# An antibody against an AraC family regulator

One tyrosine sat in the middle of this site, on a helix, with arginines nearby. It belonged to our target, an AraC family transcriptional regulator from Alphaproteobacteria. Every structure and binding change you will hear about was computed, and none was measured.

The target: MGTVCEAIYADPADPRGSEAWGAELGMSGRTLARRFEAELGMSFRSWRRRLRLFKAIELLGGGMDVTQTAMELGYGSSSAFIYAFRTDMGCGPQTYMRGRMMSLVTR

The starting antibody Fv: VH: EVQLVESGGGLVQPGGSLRLSCATSGYISDDLSMHWMRQAPGKGLEWVAGIWLFIDLKSYADSVKGRFTISVDKSKNTLYLQMNSLRAEDTAVYYCARREGRVEGDTITQTEVWGQGTLVTVSS VL: DIQMTQSPSSLSASVGDRVTITCRASQDIDKFLNWYQQKPGKAPKLLIYYASYLASGVPSRFSGSGSGTDYTLTISSLQPEDFATYYCQQSETSVWTFGAGTKVEIK

The predicted pose of the binder on its target:
């Protein structure tokens, strides 16, 4: 599972799911998903979602706009990215970064 | 197929305390947010508190802030609401809810499950 | 907090009618608006999420639209089982708010 994690760290936009990664590593998608959860304590989808969110905060903090950040992370639109971000964080990406950068917590 | 069951409601005097529980048949993962809503008899819905498990963010309605505490015990698959310094206006049916949002490319899917509610009555 | 103003507070309509319920937010909520149906004695049921997405198992006669501050729930052909109270709810921030509700009565 380390190889999969390293590849996704290098390219968070990688679209390969458990089936595609299983084929790359010579195992079924079901077997890969089971081993991934056993080793990392969460599903492949959940882990990639967390990595993408961490990278989003990094890219936005470095000055990348929301639309570019969505594209860099493999979302099909800025709306899809904003939805995913709010779902996990409780507020939108611009609101989150404003509070963090200015040390303001208004939510 | 995930089901939520609230418990711990009942009659309590003003100033008293109650702890509500929300048992879930599904696994509580960090991908979820979980929430308490309430509805006073004959009134509309009010959001009370929420927890976004990914970042352990807890948020409260102004009407309950400082008195209520939301928490999750993943090992027991249970959401809690600790209610202190209860007031008559806290009388309501309390619902728990579980929200999961998924994004695959452009596709946004939200699933949401509510419990059936537990009645809290705050009265002398 | 974001105030949600829902109108009308109640309406009566006949089976087959087109019914429209509106919801206005006190600030831009960027389509983070849900619609719920609640029948007497029952828990609320999600109908629409992210302003316009139909929740699983919800009949296609329900639709949602809007952006910014103004949102609409439409029932294209009212059925007897649509007698209920409808609520809008914003999730733009980590402090959620509901509209006051719209009671729909079947003539």
């Amino acid at each position: 599972m380390g190889t999969v994690c390293e590849a996704i760290y290098a390219d968070p936009a990688d679209p390969r799911g458990s089936e595609a990664w299983g084929a790359e590593l010579g195992m079924s998608g079901r077997t890969l998903a089971r081993r991934f959860e056993a080793e990392l304590g969460m599903s492949f989808r959940s882990w990639r979602r967390r990595l993408r969110l961490f990278k989003a905060i990094e890219l936005l903090g470095g000055g990348m706009d929301v639309t570019q950040t969505a594209m860099e992370l493999g979302y099909g639109s800025s709306s899809a990215f904003i939805y995913a971000f709010r779902t996990d964080m409780g507020c939108g990406p611009q609101t989150y970064m404003r509070g963090r950068m200015m040390s303001l917590v208004t939510r | 197929e995930v089901q939520l069951v609230e418990s711990g409601g009942g009659l309590v005097q003003p100033g008293g305390s109650l702890r509500l529980s929300c048992a879930t048949s599904g696994y509580i993962s960090d991908d979820l947010s979980m929430h308490w809503m309430r509805q006073a008899p004959g009134k509309g819905l009010e959001w009370v508190a929420g927890i976004w498990l990914f970042i352990d963010l807890k948020s409260y309605a102004d009407s309950v802030k400082g008195r209520f505490t939301i928490s999750v015990d993943k090992s027991k698959n249970t959401l809690y609401l600790q209610m202190n310094s209860l007031r008559a206006e806290d009388t309501a049916v309390y619902y728990c809810a579980r929200r999961e949002g998924r994004v695959e490319g452009d596709t946004i899917t939200q699933t949401e499950v509510w419990g059936q509610g537990t009645l809290v009555t705050v009265s002398s | 907090d974001i105030q949600m103003t829902q109108s009308p507070s109640s309406l009566s309509a006949s089976v087959g009618d087109r019914v429209t319920i509106t919801c206005r937010a006190s600030q831009d909520i960027d389509k983070f608006l849900n619609w719920y149906q609640q029948k007497p004695g029952k828990a609320p049921k999600l109908l629409i999420y992210y302003a316009s997405y139909l929740a699983s198992g919800v009949p296609s006669r329900f639709s949602g639209s809007g952006s910014g501050t103004d949102y609409t729930l439409t029932i294209s052909s009212l059925q007897p089982e649509d007698f209920a109270t409808y609520y809008c709810q914003q999730s733009e921030t980590s402090v959620w708010t509901f509209g006051a509700g719209t009671k729909v009565e079947i003539k």

I will call the antibody's heavy and light chains HC and LC, numbering sequentially along each. Each round was compared with the best design so far, the reference.

## 1. LC Phe32 to Trp

Consider LC Phe32 to Trp, which tended to worsen predicted binding. In CDR-L1, the phenylalanine lay against target Ile82, Tyr83 and Arg86. The variant could not be placed reliably, so crowding by the larger ring was only a guess.

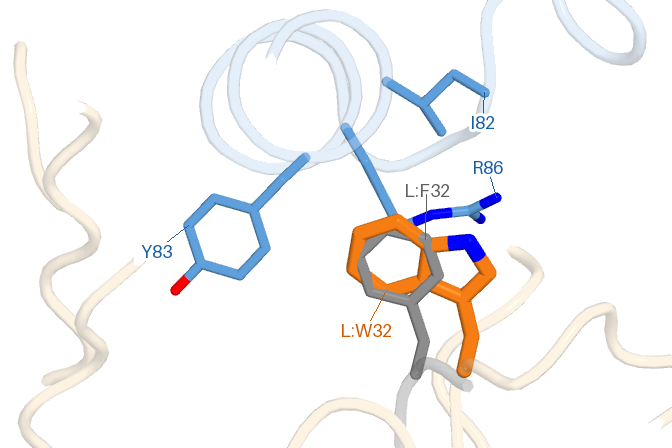
LC Phe32 to Trp, with the old side chain gray, the new one orange, and target Ile82, Tyr83 and Arg86 blue. Throughout, dashed lines are the polar contacts of just the one model drawn; a bond that most other predictions lack is treated as absent in the text.

## 2. HC Gly101 to Val and HC Asp106 to Ile

For HC Gly101 to Val with HC Asp106 to Ile, both in CDR-H3, predicted affinity declined from the reference. The glycine had grazed target Arg49, Tyr83 and Thr87, while the aspartate rested on target Gly76. Branched side chains can restrict a loop, but the resulting structure was uncertain and neither substitution could be singled out.

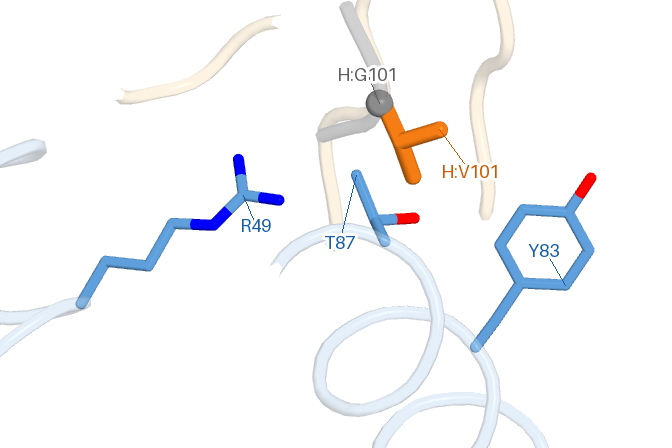
HC Gly101 to Val, near target Arg49, Tyr83 and Thr87.

## 3. LC Phe32 to Arg

Grafting LC Phe32 to Arg onto the reference loosened its modelled grip. No trustworthy arrangement emerged. A long, positive side chain plausibly made a poor neighbor for the target's greasy Ile82 and positive Arg86.

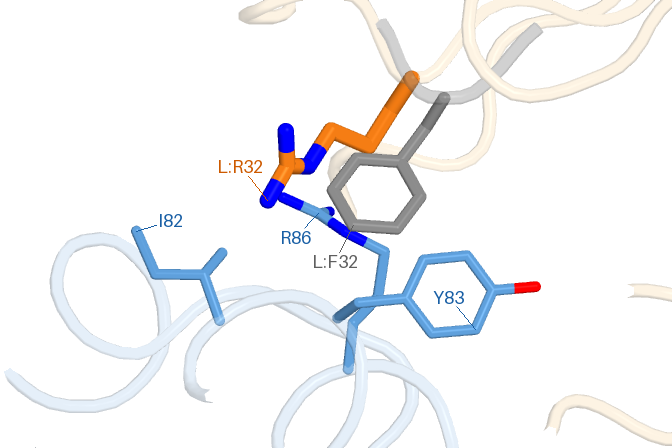
LC Phe32 to Arg, beside target Ile82, Tyr83 and Arg86.

## 4. LC Ser94 to Asp

Next came LC Ser94 to Asp, in CDR-L3, and its predicted binding was weaker than the reference's. The serine had shared a backbone hydrogen bond with target Gly90. The variant's position was unclear, though a negative charge may have been unwelcome near the carbonyls of that target loop.

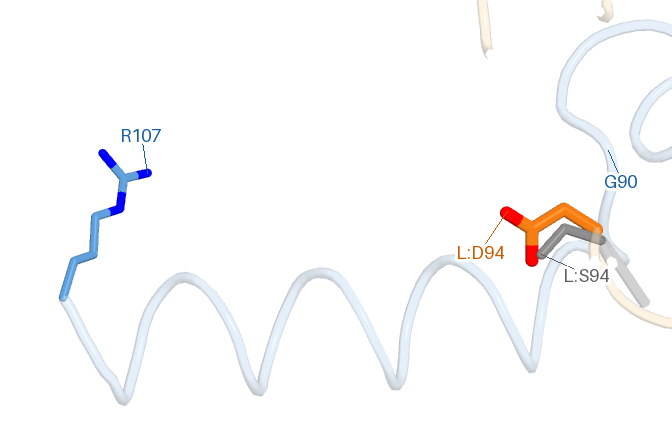
LC Ser94 to Asp, with target Gly90 and Arg107.

## 5. HC Phe54 to Ile

In the presence of HC Phe54 to Ile, computed binding appeared diminished. This CDR-H2 ring had nestled against target Arg50, Leu53 and Asp88. Isoleucine probably covered that patch less well, although the variant gave no dependable structure to check.

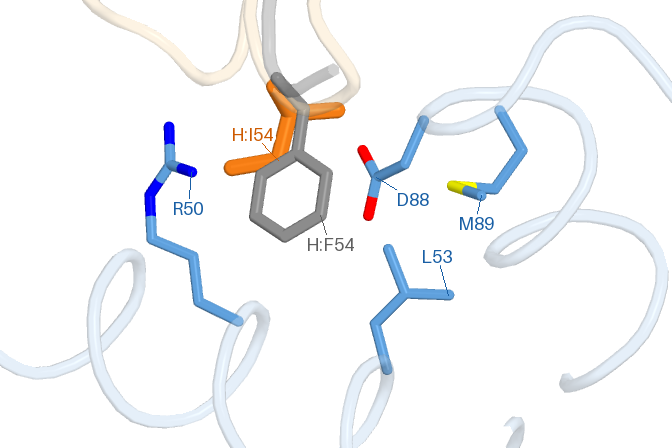
HC Phe54 to Ile, laid onto the earlier design's pose, with target Arg50, Leu53, Asp88 and Met89.

## 6. HC Gly105 to Lys and LC Ser94 to Arg

Honestly, HC Gly105 to Lys with LC Ser94 to Arg looked like an improvement in the prediction. In CDR-H3, the lysine kept the glycine's backbone hydrogen bond to target Gly76. The arginine kept the serine's bond to target Gly90, packed against that residue, and added a hydrogen bond to the backbone of target Met89.

The new contacts were the arginine's, but the substitutions arrived together, so the credit stayed shared. Both entered the reference.

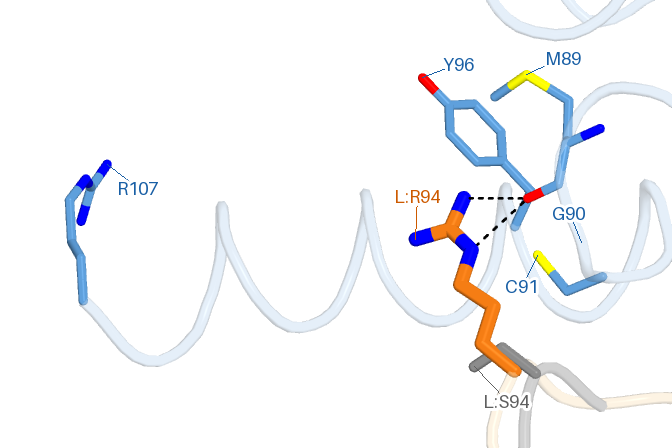
LC Ser94 to Arg, with target Met89, Gly90 and Cys91.

## 7. HC Gln110 to Glu

Now consider HC Gln110 to Glu, which greatly improved predicted binding. The CDR-H3 glutamine had packed against target Tyr83, our central tyrosine, and hydrogen-bonded to it. Glutamate gave up the packing, kept the bond and formed a salt bridge with target Arg86. Elsewhere, LC Glu92 gained a hydrogen bond to the backbone of target Gly92.

The shape had hardly changed, so the added charge was the likely cause. This became the reference.

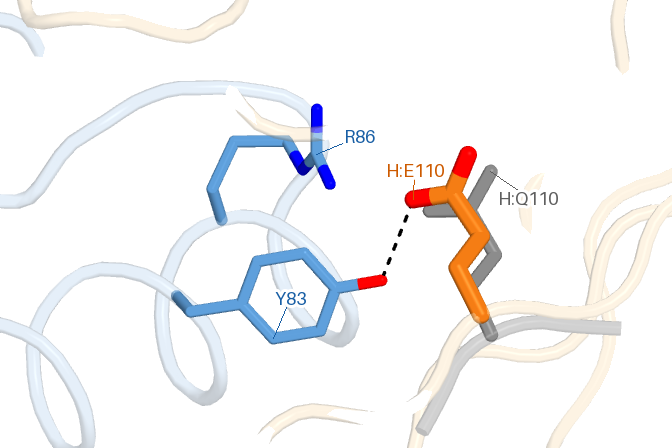
HC Gln110 to Glu, with target Tyr83 and Arg86.

## 8. HC Ile55 to Val

For HC Ile55 to Val, predicted affinity showed no real departure from the reference. In CDR-H2, isoleucine had touched target Met89, and valine touched both Met89 and Asp88. Either branched, nonpolar side chain seemed adequate, and isoleucine stayed.

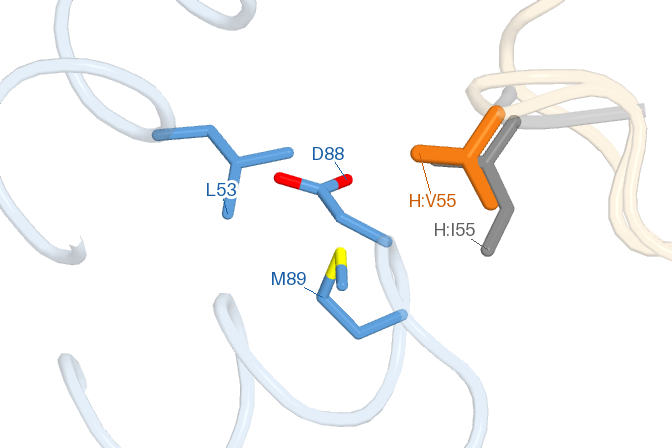
HC Ile55 to Val, with target Leu53, Asp88 and Met89.

## 9. HC Trp52 to Gln

Grafting on HC Trp52 to Gln left the modelled grip about the same. The CDR-H2 tryptophan had rested on target Gly90. Glutamine did too, and also hydrogen-bonded to the backbone of target Thr87, perhaps offsetting the loss of the ring. The reference kept tryptophan.

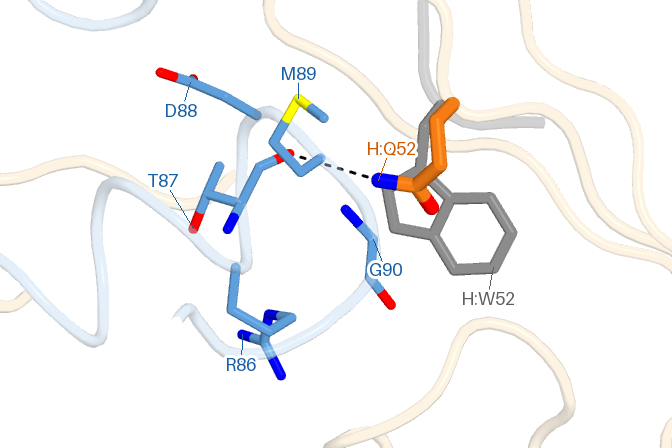
HC Trp52 to Gln, with target Thr87 and Gly90 among their neighbors.

## 10. LC Arg94 to Tyr

Then it was the turn of LC Arg94 to Tyr, whose predicted binding was weaker than the reference's. Tyrosine preserved the backbone bond to target Gly90 and the packing on Gly90 and Cys91, but lost the hydrogen bond to the Met89 backbone. Together with the aspartate result, this suggested a preference for a flexible, positive hydrogen-bond donor. Arginine stayed.

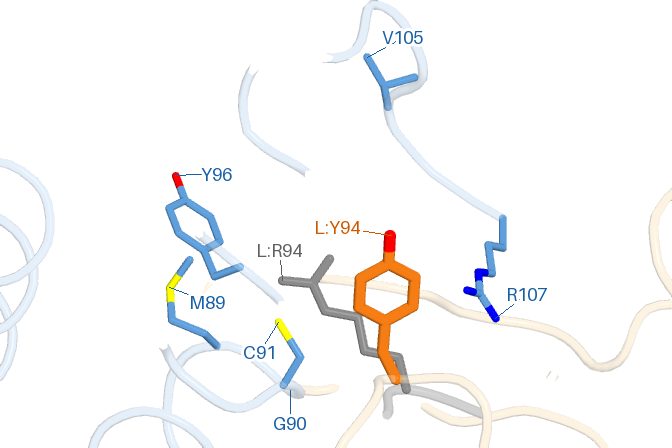
LC Arg94 to Tyr, with target Met89, Gly90 and Cys91.

## 11. LC Phe32 to Leu

With LC Phe32 to Leu present, computed binding appeared enhanced. Leucine held on to target Ile82 and Arg86 while letting go of Tyr83. Around it, the LC Asp28 backbone gained a hydrogen bond to target Gln94, LC Asp30 met target Ile82, and LC Tyr50 met target Ser79. LC Glu92 lost one hydrogen bond to the target Gly92 backbone.

Recall that tryptophan and arginine had both fared worse here. A compact, nonpolar side chain may have let the light chain settle closer. Leucine joined the reference.

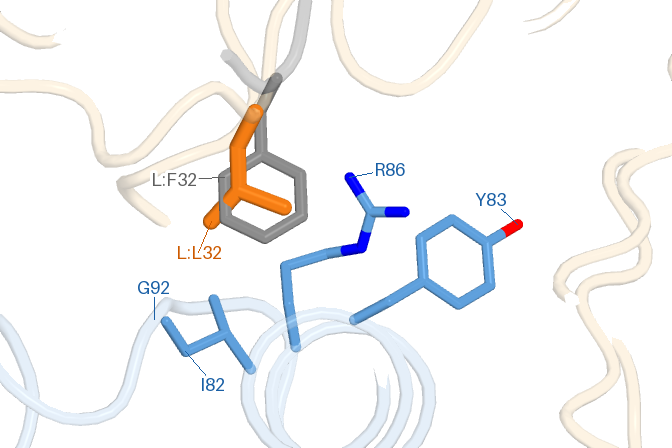
LC Phe32 to Leu, with target Ile82, Tyr83, Arg86 and Gly92.

## 12. HC Val103 to Ala

Frankly, HC Val103 to Ala looked like a wash in the prediction. This CDR-H3 valine had touched target Tyr75, Ala80, Tyr83 and Ala84, and alanine reached only the alanines. Nearby, HC Asp106 lost its hydrogen bond to target Gly76 and its packing on Ala80, while HC Lys105 regained a backbone bond to Gly76. The contacts did not explain why the lost packing cost so little. Valine remained.

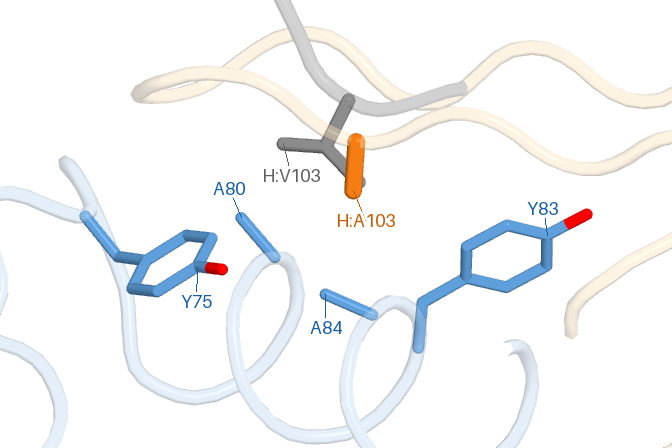
HC Val103 to Ala, with target Tyr75, Ala80, Tyr83 and Ala84.

## 13. LC Tyr50 to Thr

Take LC Tyr50 to Thr, which tended to leave predicted binding alone. The CDR-L2 tyrosine had leaned on target Ser79 and Tyr83 and hydrogen-bonded to the Ser79 backbone, whereas threonine only brushed Tyr83. LC Glu92 lost its bond to target Gln94, and HC Lys105 again replaced HC Asp106 at target Gly76. LC Leu32 picked up target Tyr83, possibly compensating. The reference was unchanged.

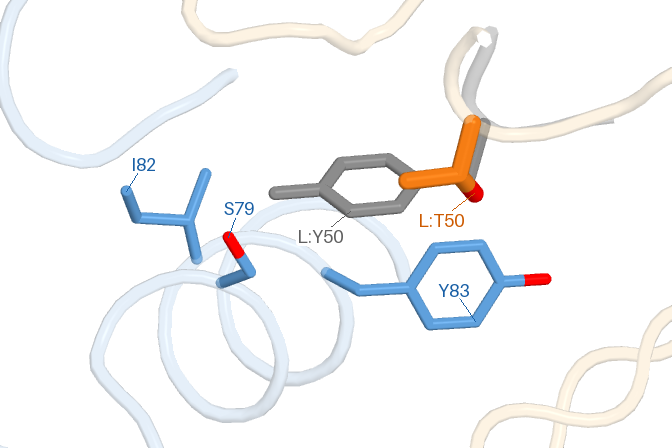
LC Tyr50 to Thr, with target Ser79, Ile82 and Tyr83.

## 14. LC Glu92 to Tyr

With LC Glu92 to Tyr, predicted affinity fell below the reference. The CDR-L3 glutamate had packed against target Gln94 and Thr95 and hydrogen-bonded to both, including the Thr95 backbone. Tyrosine retained only a bond to Thr95 and the backbone pairing with target Gly92. LC Asp28 also lost its bond to target Gln94.

A bulky ring apparently could not replace a carboxylate accepting hydrogen bonds at the start of a helix. Glutamate stayed.

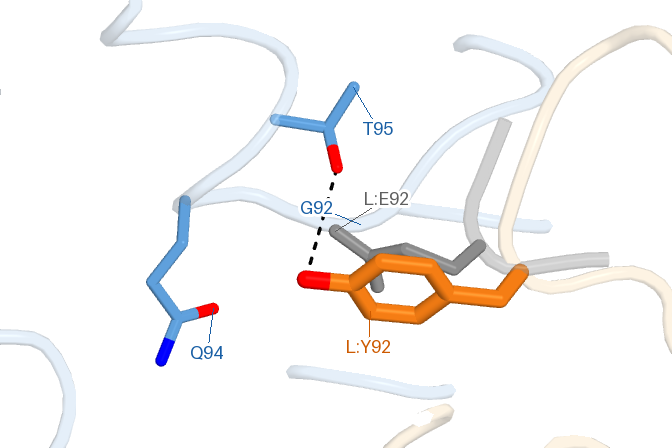
LC Glu92 to Tyr, with target Gly92, Gln94 and Thr95.

## 15. HC Ile55 to Val and HC Ile108 to Met

Grafting HC Ile55 to Val and HC Ile108 to Met onto the reference left its modelled grip essentially unchanged. Valine again added target Asp88 to its contact with Met89. In CDR-H3, methionine kept the isoleucine's packing on target Ala80 and Tyr83 and extended to Ser79, while the HC Thr109 backbone bonded to Tyr83. The extra contacts brought no evident benefit, and neither substitution was kept.

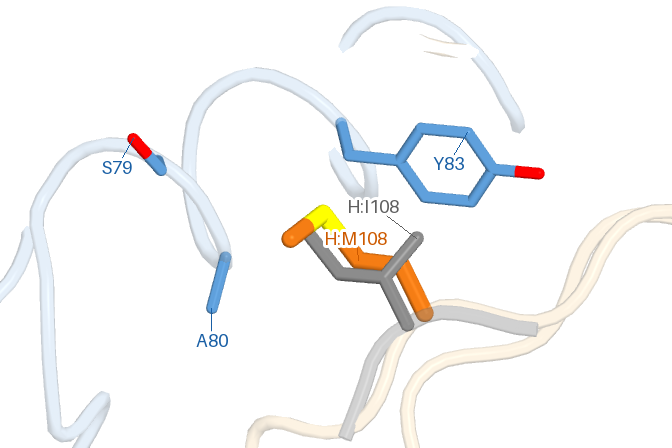
HC Ile108 to Met, with target Ser79, Ala80 and Tyr83.

## What this target wanted

The best design came from round 11 and carried HC Gly105 to Lys, HC Gln110 to Glu, LC Phe32 to Leu and LC Ser94 to Arg. It was predicted to bind far better than the start, through a confidently modelled interface.

Its sequence: VH: EVQLVESGGGLVQPGGSLRLSCATSGYISDDLSMHWMRQAPGKGLEWVAGIWLFIDLKSYADSVKGRFTISVDKSKNTLYLQMNSLRAEDTAVYYCARREGRVEKDTITETEVWGQGTLVTVSS VL: DIQMTQSPSSLSASVGDRVTITCRASQDIDKLLNWYQQKPGKAPKLLIYYASYLASGVPSRFSGSGSGTDYTLTISSLQPEDFATYYCQQSETRVWTFGAGTKVEIK

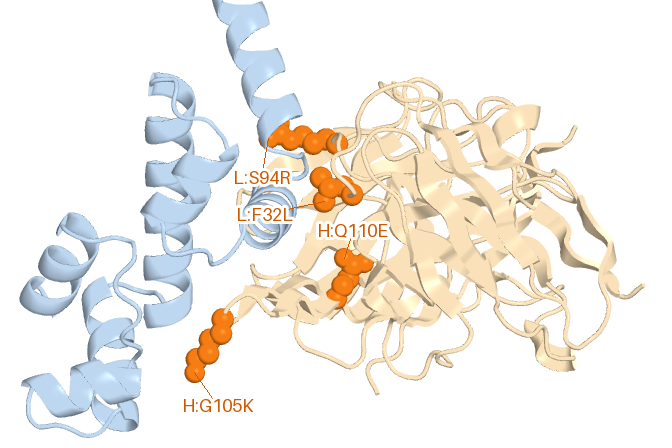
The whole final complex, target pale blue and binder pale orange, with side chains that differ from the start as orange spheres.

So what did the predictions favor? Above all, they favored a carboxylate at HC 110, joining target Tyr83 and Arg86. They also favored compact, nonpolar leucine at LC 32 against target Ile82, arginine at LC 94 reaching the target Met89 backbone, and glutamate at LC 92 facing target Gln94 and Thr95. The ring at HC 54 seemed worth keeping. HC Asp30, Asp31 and Glu104 paired with target Arg50, Arg49 and Arg45, respectively, though those salt bridges went untested.

HC 52, 55, 103 and 108 and LC 50 tolerated the substitutions tried. The predictions discouraged tryptophan or arginine at LC 32, aspartate or tyrosine at LC 94, tyrosine at LC 92, isoleucine at HC 54, and valine at HC 101 combined with isoleucine at HC 106.